# A nanobody against a FlgD Ig-like domain

An isoleucine in one of the target's loops lay at the centre of this site, where the starting nanobody surrounded it with side chains from CDR1, CDR3 and the framework. The target was a FlgD Ig-like domain-containing protein from unclassified Elusimicrobiota, and its sequence may represent just one domain. All structures and effects on binding described here were computed, and none was measured.

Target sequence: MNYIASTLALSALLAAPASAAFKLTEVSPRVFSPREGNTAISRAWFRFSNPEGAEVTIRIFDINGRLVRRNLEYSGADMFWNGRDQGGALVKGGVYIYQIESGDKVLTGTVVVAI

Starting nanobody: QVQLQESGGGLVQAGGSLRLSCAASGSISNVLFMGWYRQAPGKEREFVATILRSGLTIYADSVKGRFTISRDNAKNTVYLQMNSLKPEDTAVYYCAVVKLTSSGGGGFQNYWGQGTQVTVSS

Modelled complex:
Amino acid sequence: MNYIASTLALSALLAAPASAAFKLTEVSPRVFSPREGNTAISRAWFRFSNPEGAEVTIRIFDINGRLVRRNLEYSGADMFWNGRDQGGALVKGGVYIYQIESGDKVLTGTVVVAI
Amino acid sequence: QVQLQESGGGLVQAGGSLRLSCAASGSISNVLFMGWYRQAPGKEREFVATILRSGLTIYADSVKGRFTISRDNAKNTVYLQMNSLKPEDTAVYYCAVVKLTSSGGGGFQNYWGQGTQVTVSS
């Protein structure tokens, strides 16, 4: 039976269709409180499926279009924003715009910082 | 491309109510959110309330329980019902809209209204 060798070689080839590429699955919580100690509520978490391991870049802008954070960081398979600007200062409460880029995809949405 | 017209401001006694409206016109497809900010004299503009595309409403802690945001999609209008007003609510209230640009590159554009004055006397 060639399942193991077929799985290692043929599954990689069969698993390459573009439809299995990057997909944003969740941004939560949509409203987060950076001053809390619990990272489940003090960060905005960006969850996605990325079976081909494409590069993912997430930027944060204020509502006037000013860049707040150039690159978000991974924690495990997810990325997060802790409500701090590029210099590490806590931002003001309000609506912020995220922009996710991976390959040809660019996704834009909102998160809210509660202060 | 987007024009925002606020209305409903005025002078009111503490404990009173006002209802603000913000009508959006022009190129209003692909709106990410509509919401309200306010600016008191000598202070920076601060977040008040928003309604997201999903319908989720979010409020600053200082207004929770007193203010209610709602939306009429047919009129492209959001409303801010302000109850139990306090002198600390005195400010110019601005409507804000952020929308995706039509170019498809993930760009967005913000728009502000001209503002409506709310004055709460003690």

Numbering runs sequentially along each chain and follows no antibody scheme. The central isoleucine was target I63. Around it, binder F33 and F47 lay against target V95, and binder E44 formed a salt bridge with target K92. CDR2 reached target V31 and V112, while CDR3 covered the strand residues F61, I97, Q99 and T108 of the target.

Each mutant was built on the best design so far, called the reference, and compared with it. All changes were made in the binder.

## CDR2 and the CDR3 loop

The first mutant carried T57I, at a CDR2 threonine that had no steady contact with the target. The change was predicted to be beneficial, and the mutant became the reference. The isoleucine made no lasting contact either, and binder F47 lost its packing against target V95, so the contacts did not explain the gain.

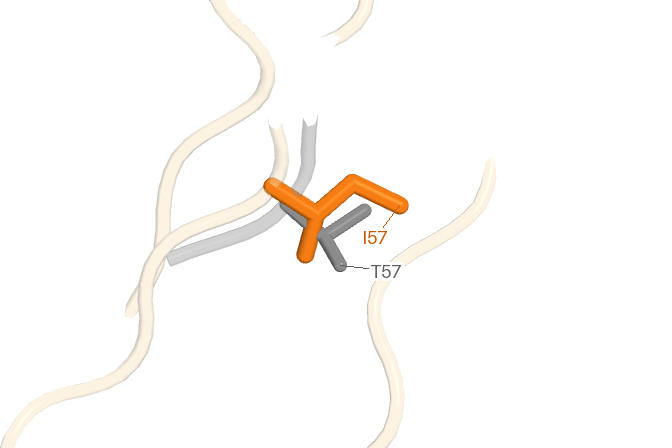
T57I, with the old side chain in gray laid onto the new pose and the new one in orange; target residues, blue in these close-ups, are too distant to appear here. Throughout, dashed lines are the polar contacts of just the one model drawn; some don't hold up in repeat predictions, and the text doesn't count them.

G106S added a side chain to a CDR3 glycine whose backbone hydrogen-bonded to target Q99 and T108. Computed binding went down sharply. The serine kept the bond to Q99 but lost the one to T108, and binder V98 came away from target I63. Glycine allows backbone angles that other residues adopt less easily, so the serine may have shifted the loop without offering anything in return.

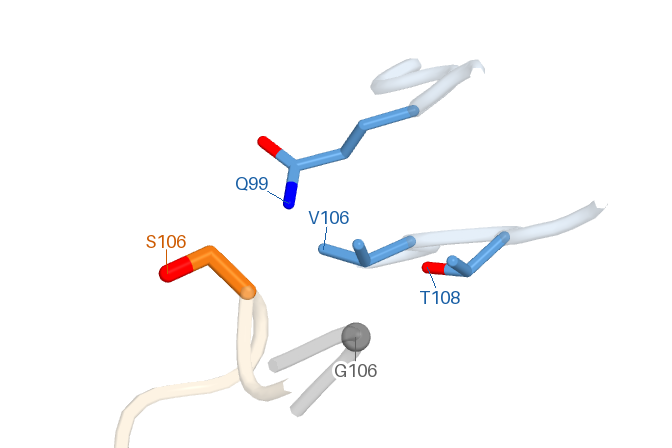
G106S beside target Q99, V106 and T108.

Binder F108, also in CDR3, rested its ring on target F61, G65 and I97. The change F108V was predicted to be strongly deleterious. No reliable pose emerged, so new contacts could not be assigned. A valine is probably too short to bridge the aromatic side chain, glycine backbone and aliphatic side chain that the ring had covered.

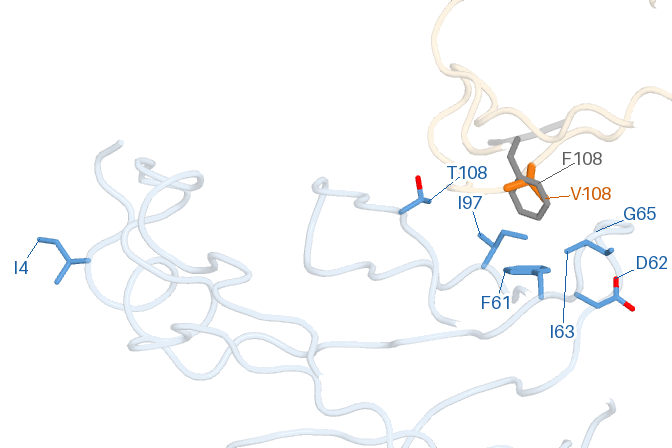
F108V with target residues including F61, I63, G65 and I97.

V98L lengthened a CDR3 side chain that sat against target I63. Computed binding fell steeply, and the mutant could not be placed on the target with confidence. One possible reason is that this crowded spot accommodated a compact, β-branched valine but lacked room for the longer reach of leucine.

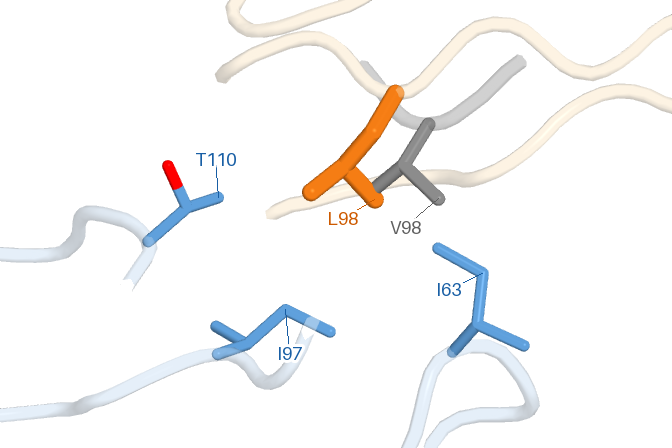
V98L near target I63, I97 and T110.

G105F put an aromatic ring on a CDR3 glycine that only grazed target V106. It was predicted to be highly deleterious, and the modelled complex was too uncertain to read. The ring may have had nowhere to go, or the loop may have needed glycine's flexibility at this point.

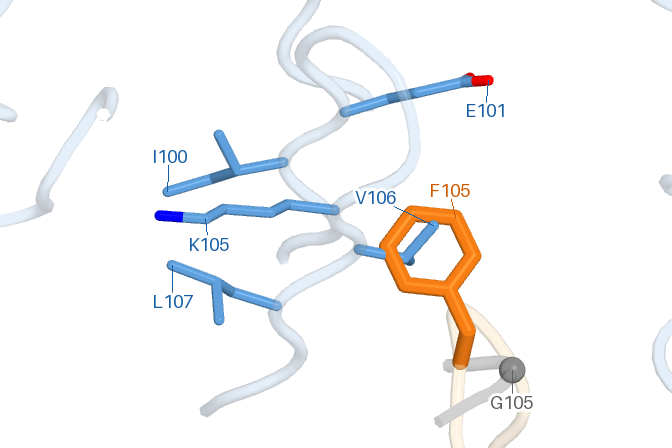
G105F laid onto the reference pose, near target E101, K105, V106 and L107.

## The nonpolar face around V31, V95 and I97

In CDR2, I58V removed a single carbon from a side chain lying on target V31 and V112. Computed binding went up, and this mutant, which also carried T57I, took over as the reference. The valine still reached both target residues. It may have fitted between them more comfortably while remaining nonpolar and β-branched, although the contacts themselves showed no difference.

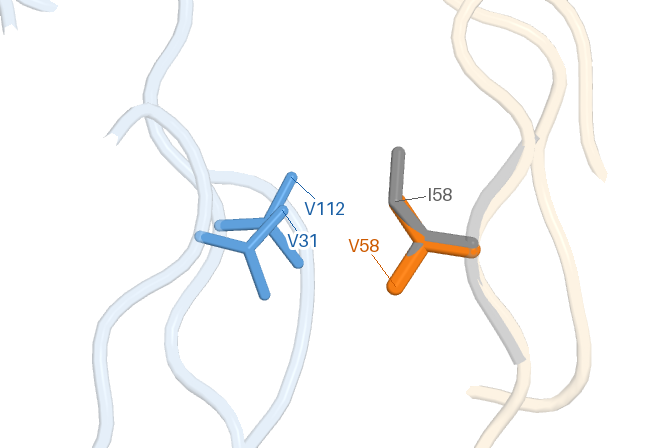
I58V against target V31 and V112.

F33Y added a hydroxyl to the CDR1 ring that lay across target I63 and V95. The prediction was strongly deleterious. The tyrosine kept both contacts and binder V98 gained one with target I97, but binder L32 left target T110, and binder N110 lost its hold on target I63 and N64. A hydroxyl is costly to bury without a hydrogen-bonding partner, and it may also have nudged the neighbouring residues out of place.

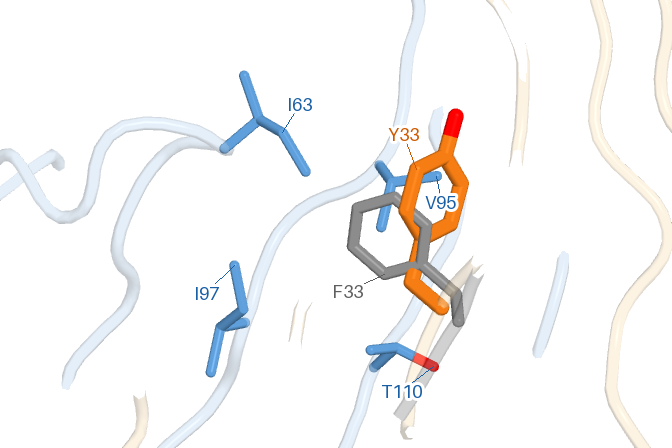
F33Y among target I63, V95, I97 and T110.

The next mutant, F108L, returned to the binder ring that covered target F61, G65 and I97. Computed binding dropped by a wide margin, and no trustworthy pose was found. Leucine is larger than valine and thoroughly nonpolar, so the similar result suggested that hydrophobicity was not enough. The position seemed to need a broad, flat side chain.

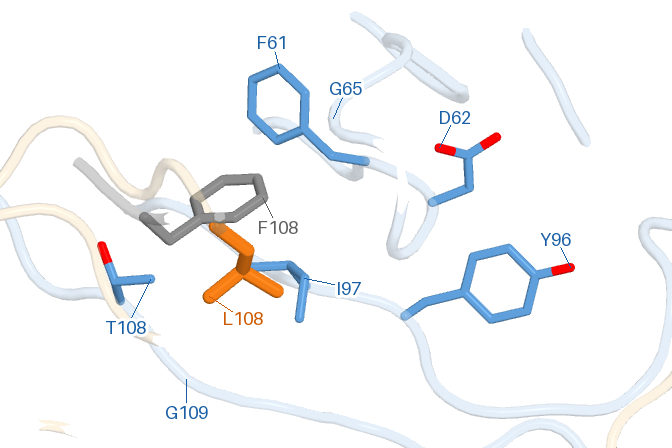
F108L laid onto the reference pose, with target residues including F61, G65, I97 and T108.

T50V swapped a hydroxyl for a methyl group on a CDR2 residue in contact with target V95. This was predicted to be neutral, and the reference was kept. The valine met V95 just as the threonine had. The two side chains have nearly the same shape, which apparently mattered more here than their polarity.

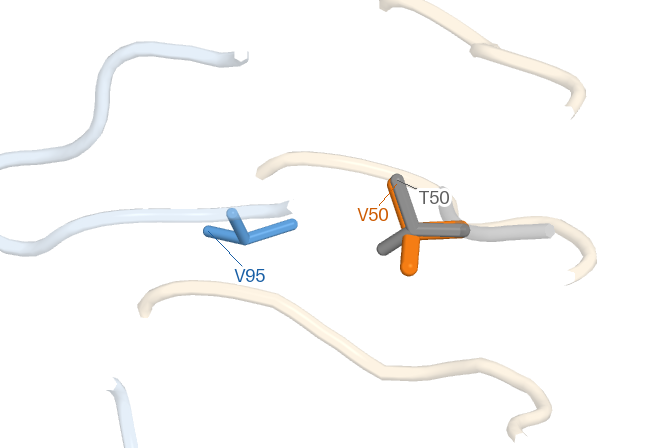
T50V next to target V95.

## CDR3 along Q99 and T108

One mutant combined L100I and F108W. Binder L100 had leaned on target T108, and binder F108 on target F61, G65 and I97. Together the changes were predicted to be deleterious.

The tryptophan kept the phenylalanine's partners and extended to target I63 and T108, while the isoleucine only brushed T108. The backbone hydrogen bond to that threonine moved from binder G106 to G105. The larger ring may have crowded the loop, but the two changes could not be separated. Touching more of the target had not improved the prediction.

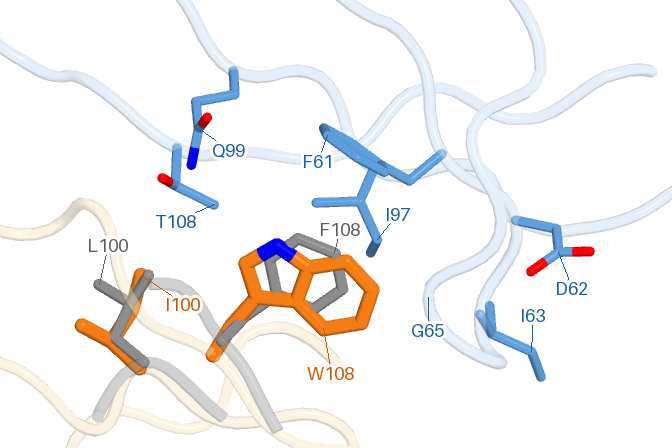
F108W and L100I, with target F61, I63, G65, I97, Q99 and T108 among the residues drawn.

L100F placed a ring where the binder's leucine met target T108. Computed binding went down heavily. The phenylalanine still lay against T108 and found no further partner, so the contacts gave no clear explanation. A rigid ring may simply have been too bulky for the space beside this small target side chain.

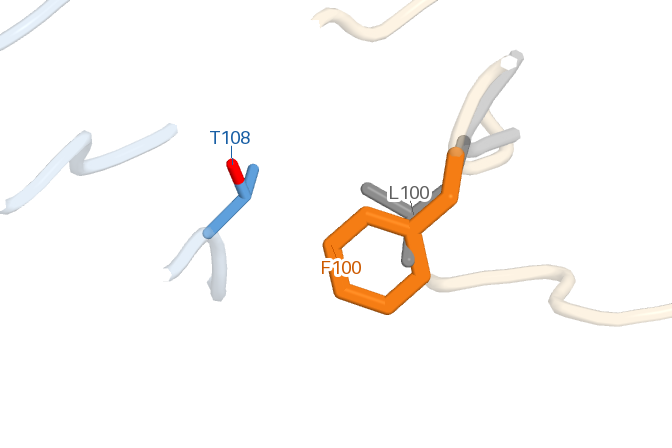
L100F against target T108.

G106N introduced an amide side chain at the binder glycine whose backbone bonded to target Q99 and T108. It was predicted to be deleterious, though less severely than the serine. Again the Q99 bond survived and the T108 bond was lost. Asparagine tolerates glycine-like backbone angles better than most residues, which might account for the smaller penalty.

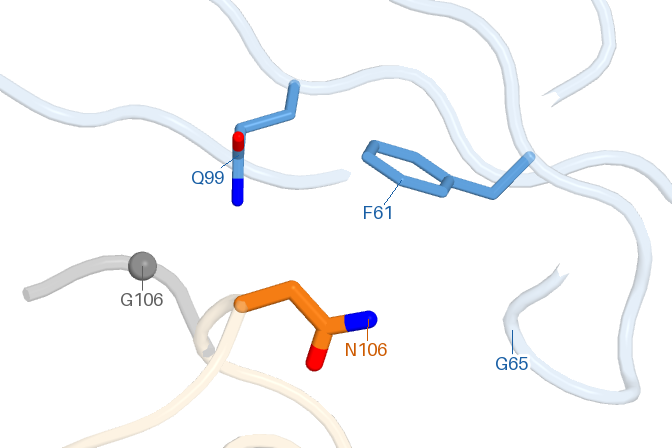
G106N with the old binder laid onto the new pose, near target F61, G65 and Q99.

L100I was then paired with N110G. Binder L100 had contacted target T108, while binder N110 had pressed on target I63 and hydrogen-bonded to target N64. Computed binding went up, and both changes joined T57I and I58V in the reference.

The isoleucine packed against T108, whereas the glycine kept only a faint contact with I63 and no bond to N64. Binder V98 now reached target I97, and the backbone bond to T108 again passed from binder G106 to G105. That shift appeared in both mutants containing L100I, hinting that the isoleucine caused it. The glycine may have let CDR3 settle more easily, but neither change was tested alone, so the gain belonged to the pair.

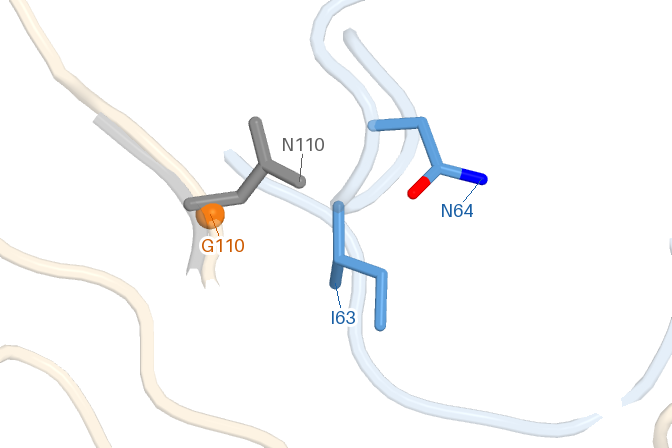
The N110G site of the double mutant, beside target I63 and N64.

## CDR1 and the neighbouring CDR3 positions

L32I moved the branch point of a CDR1 side chain that spanned target I97 and T110. The change was predicted to be deleterious. The isoleucine kept T110 but exchanged I97 for target G109.

Contacts shifted well beyond this position. Binder L56, D61 and F108 gained packing on target V31, I115 and T108, respectively. Binder T50 and L52 came off target V95 and V112, and binder R45 lost a backbone hydrogen bond to target K92. The leucine may therefore have helped set how the whole nanobody sat on the target.

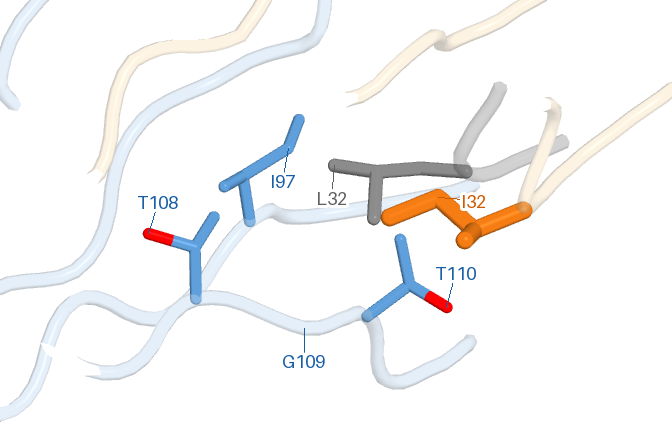
L32I near target I97, T108, G109 and T110.

G106R was made on a reference in which binder G106 bonded only to target Q99. Computed binding was essentially unchanged, and the arginine was not carried forward. It preserved the backbone bond, formed a salt bridge with target E101 and lay against target V106. These additions may have offset the cost of replacing glycine. Unlike serine and asparagine, the arginine also had no T108 bond to lose, so the comparison among them was imperfect.

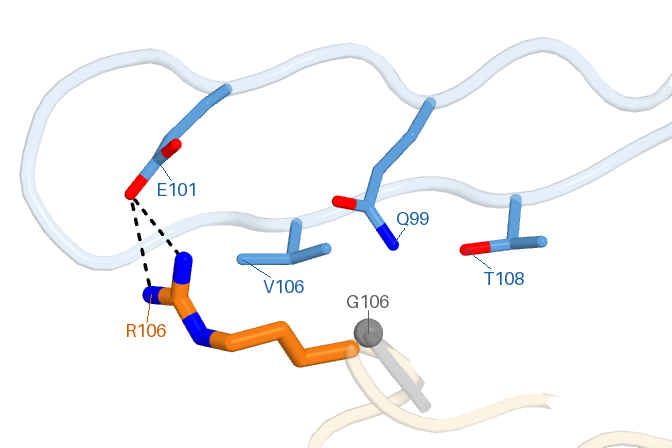
G106R with target Q99, E101, V106 and T108.

F33I and A96M were introduced together. Binder F33 had covered target I63 and V95, and binder A96, at the base of CDR3, had made only slight contact with I63. The combination was predicted to be strongly deleterious.

The isoleucine reached V95 but not I63, where the methionine now packed. Binder G106 regained its bond to target T108. However, binder Y37 lost its hydrogen bond to the backbone of target V95, and binder L32 and V98 parted from target T110 and I97. Redistributing bulk around I63 seemed to disturb the centre of the interface, though either change could have been responsible.

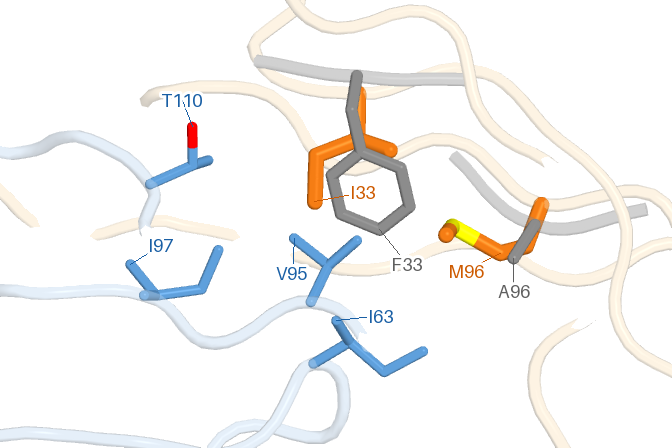
F33I and A96M around target I63, V95, I97 and T110.

I28M in CDR1 and S103P in CDR3 altered two residues that had no persistent contact with the target. The mutant was predicted to be neutral, and the reference stood. Neither new side chain settled on the target, consistent with both positions lying outside the contact surface.

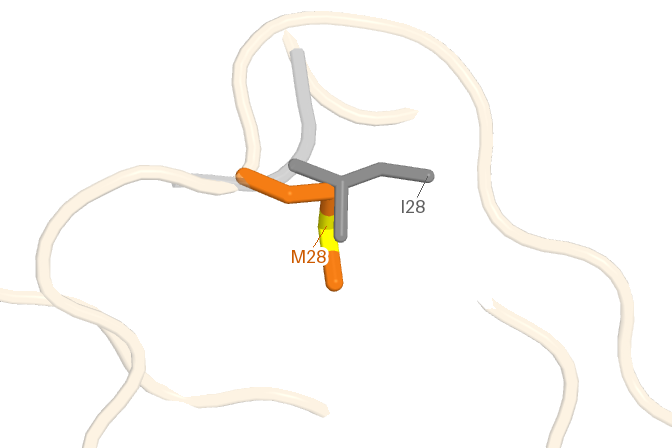
The I28M site of the double mutant, with no target residue close enough to be drawn.

## The assembled interface

The best design overall carried T57I, I58V, L100I and N110G. Its computed binding was far better than that of the starting nanobody, and its interface was modelled with confidence.

Final nanobody: QVQLQESGGGLVQAGGSLRLSCAASGSISNVLFMGWYRQAPGKEREFVATILRSGLIVYADSVKGRFTISRDNAKNTVYLQMNSLKPEDTAVYYCAVVKITSSGGGGFQGYWGQGTQVTVSS

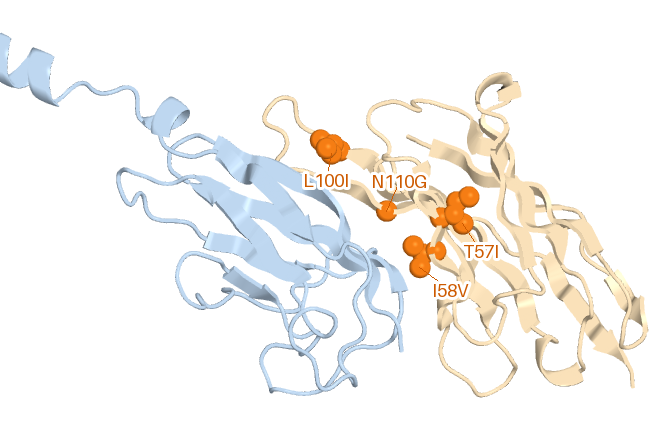
The final complex, with the target in pale blue, the binder in pale orange and the side chains that differ from the start as orange spheres.

## What this target wants

The predictions favored a closely fitted nonpolar centre over target I63, V95 and I97, with phenylalanine at binder 33, valine at 98 and leucine at 32. They also favored phenylalanine at binder 108, across target F61, G65 and I97. Smaller aliphatic residues there were very costly, and tryptophan brought no benefit in the one combination tried.

Toward the edges, compact β-branched side chains did well in the models: valine at binder 58 against target V31 and V112, and threonine or valine at 50 against V95. Isoleucine at binder 100, on target T108, was favored together with glycine at 110. Isoleucine at 57 helped without any evident contact.

The polar anchors in the final model included backbone hydrogen bonds from binder G105 and G106 to target T108 and Q99. Glycine was the safest choice at both, although arginine was tolerated at 106. In the framework, binder Y37 bonded to the backbone of target V95, W112 to target N64, and E44 and R45 to target K92. These framework residues were never varied, so their importance remained untested.

The predictions argued against a hydroxyl on the ring at binder 33, a longer side chain at 98, aromatic rings at 100 or 105, and serine or asparagine at 106. On this surface, they favored a close fit over added bulk or additional contacts.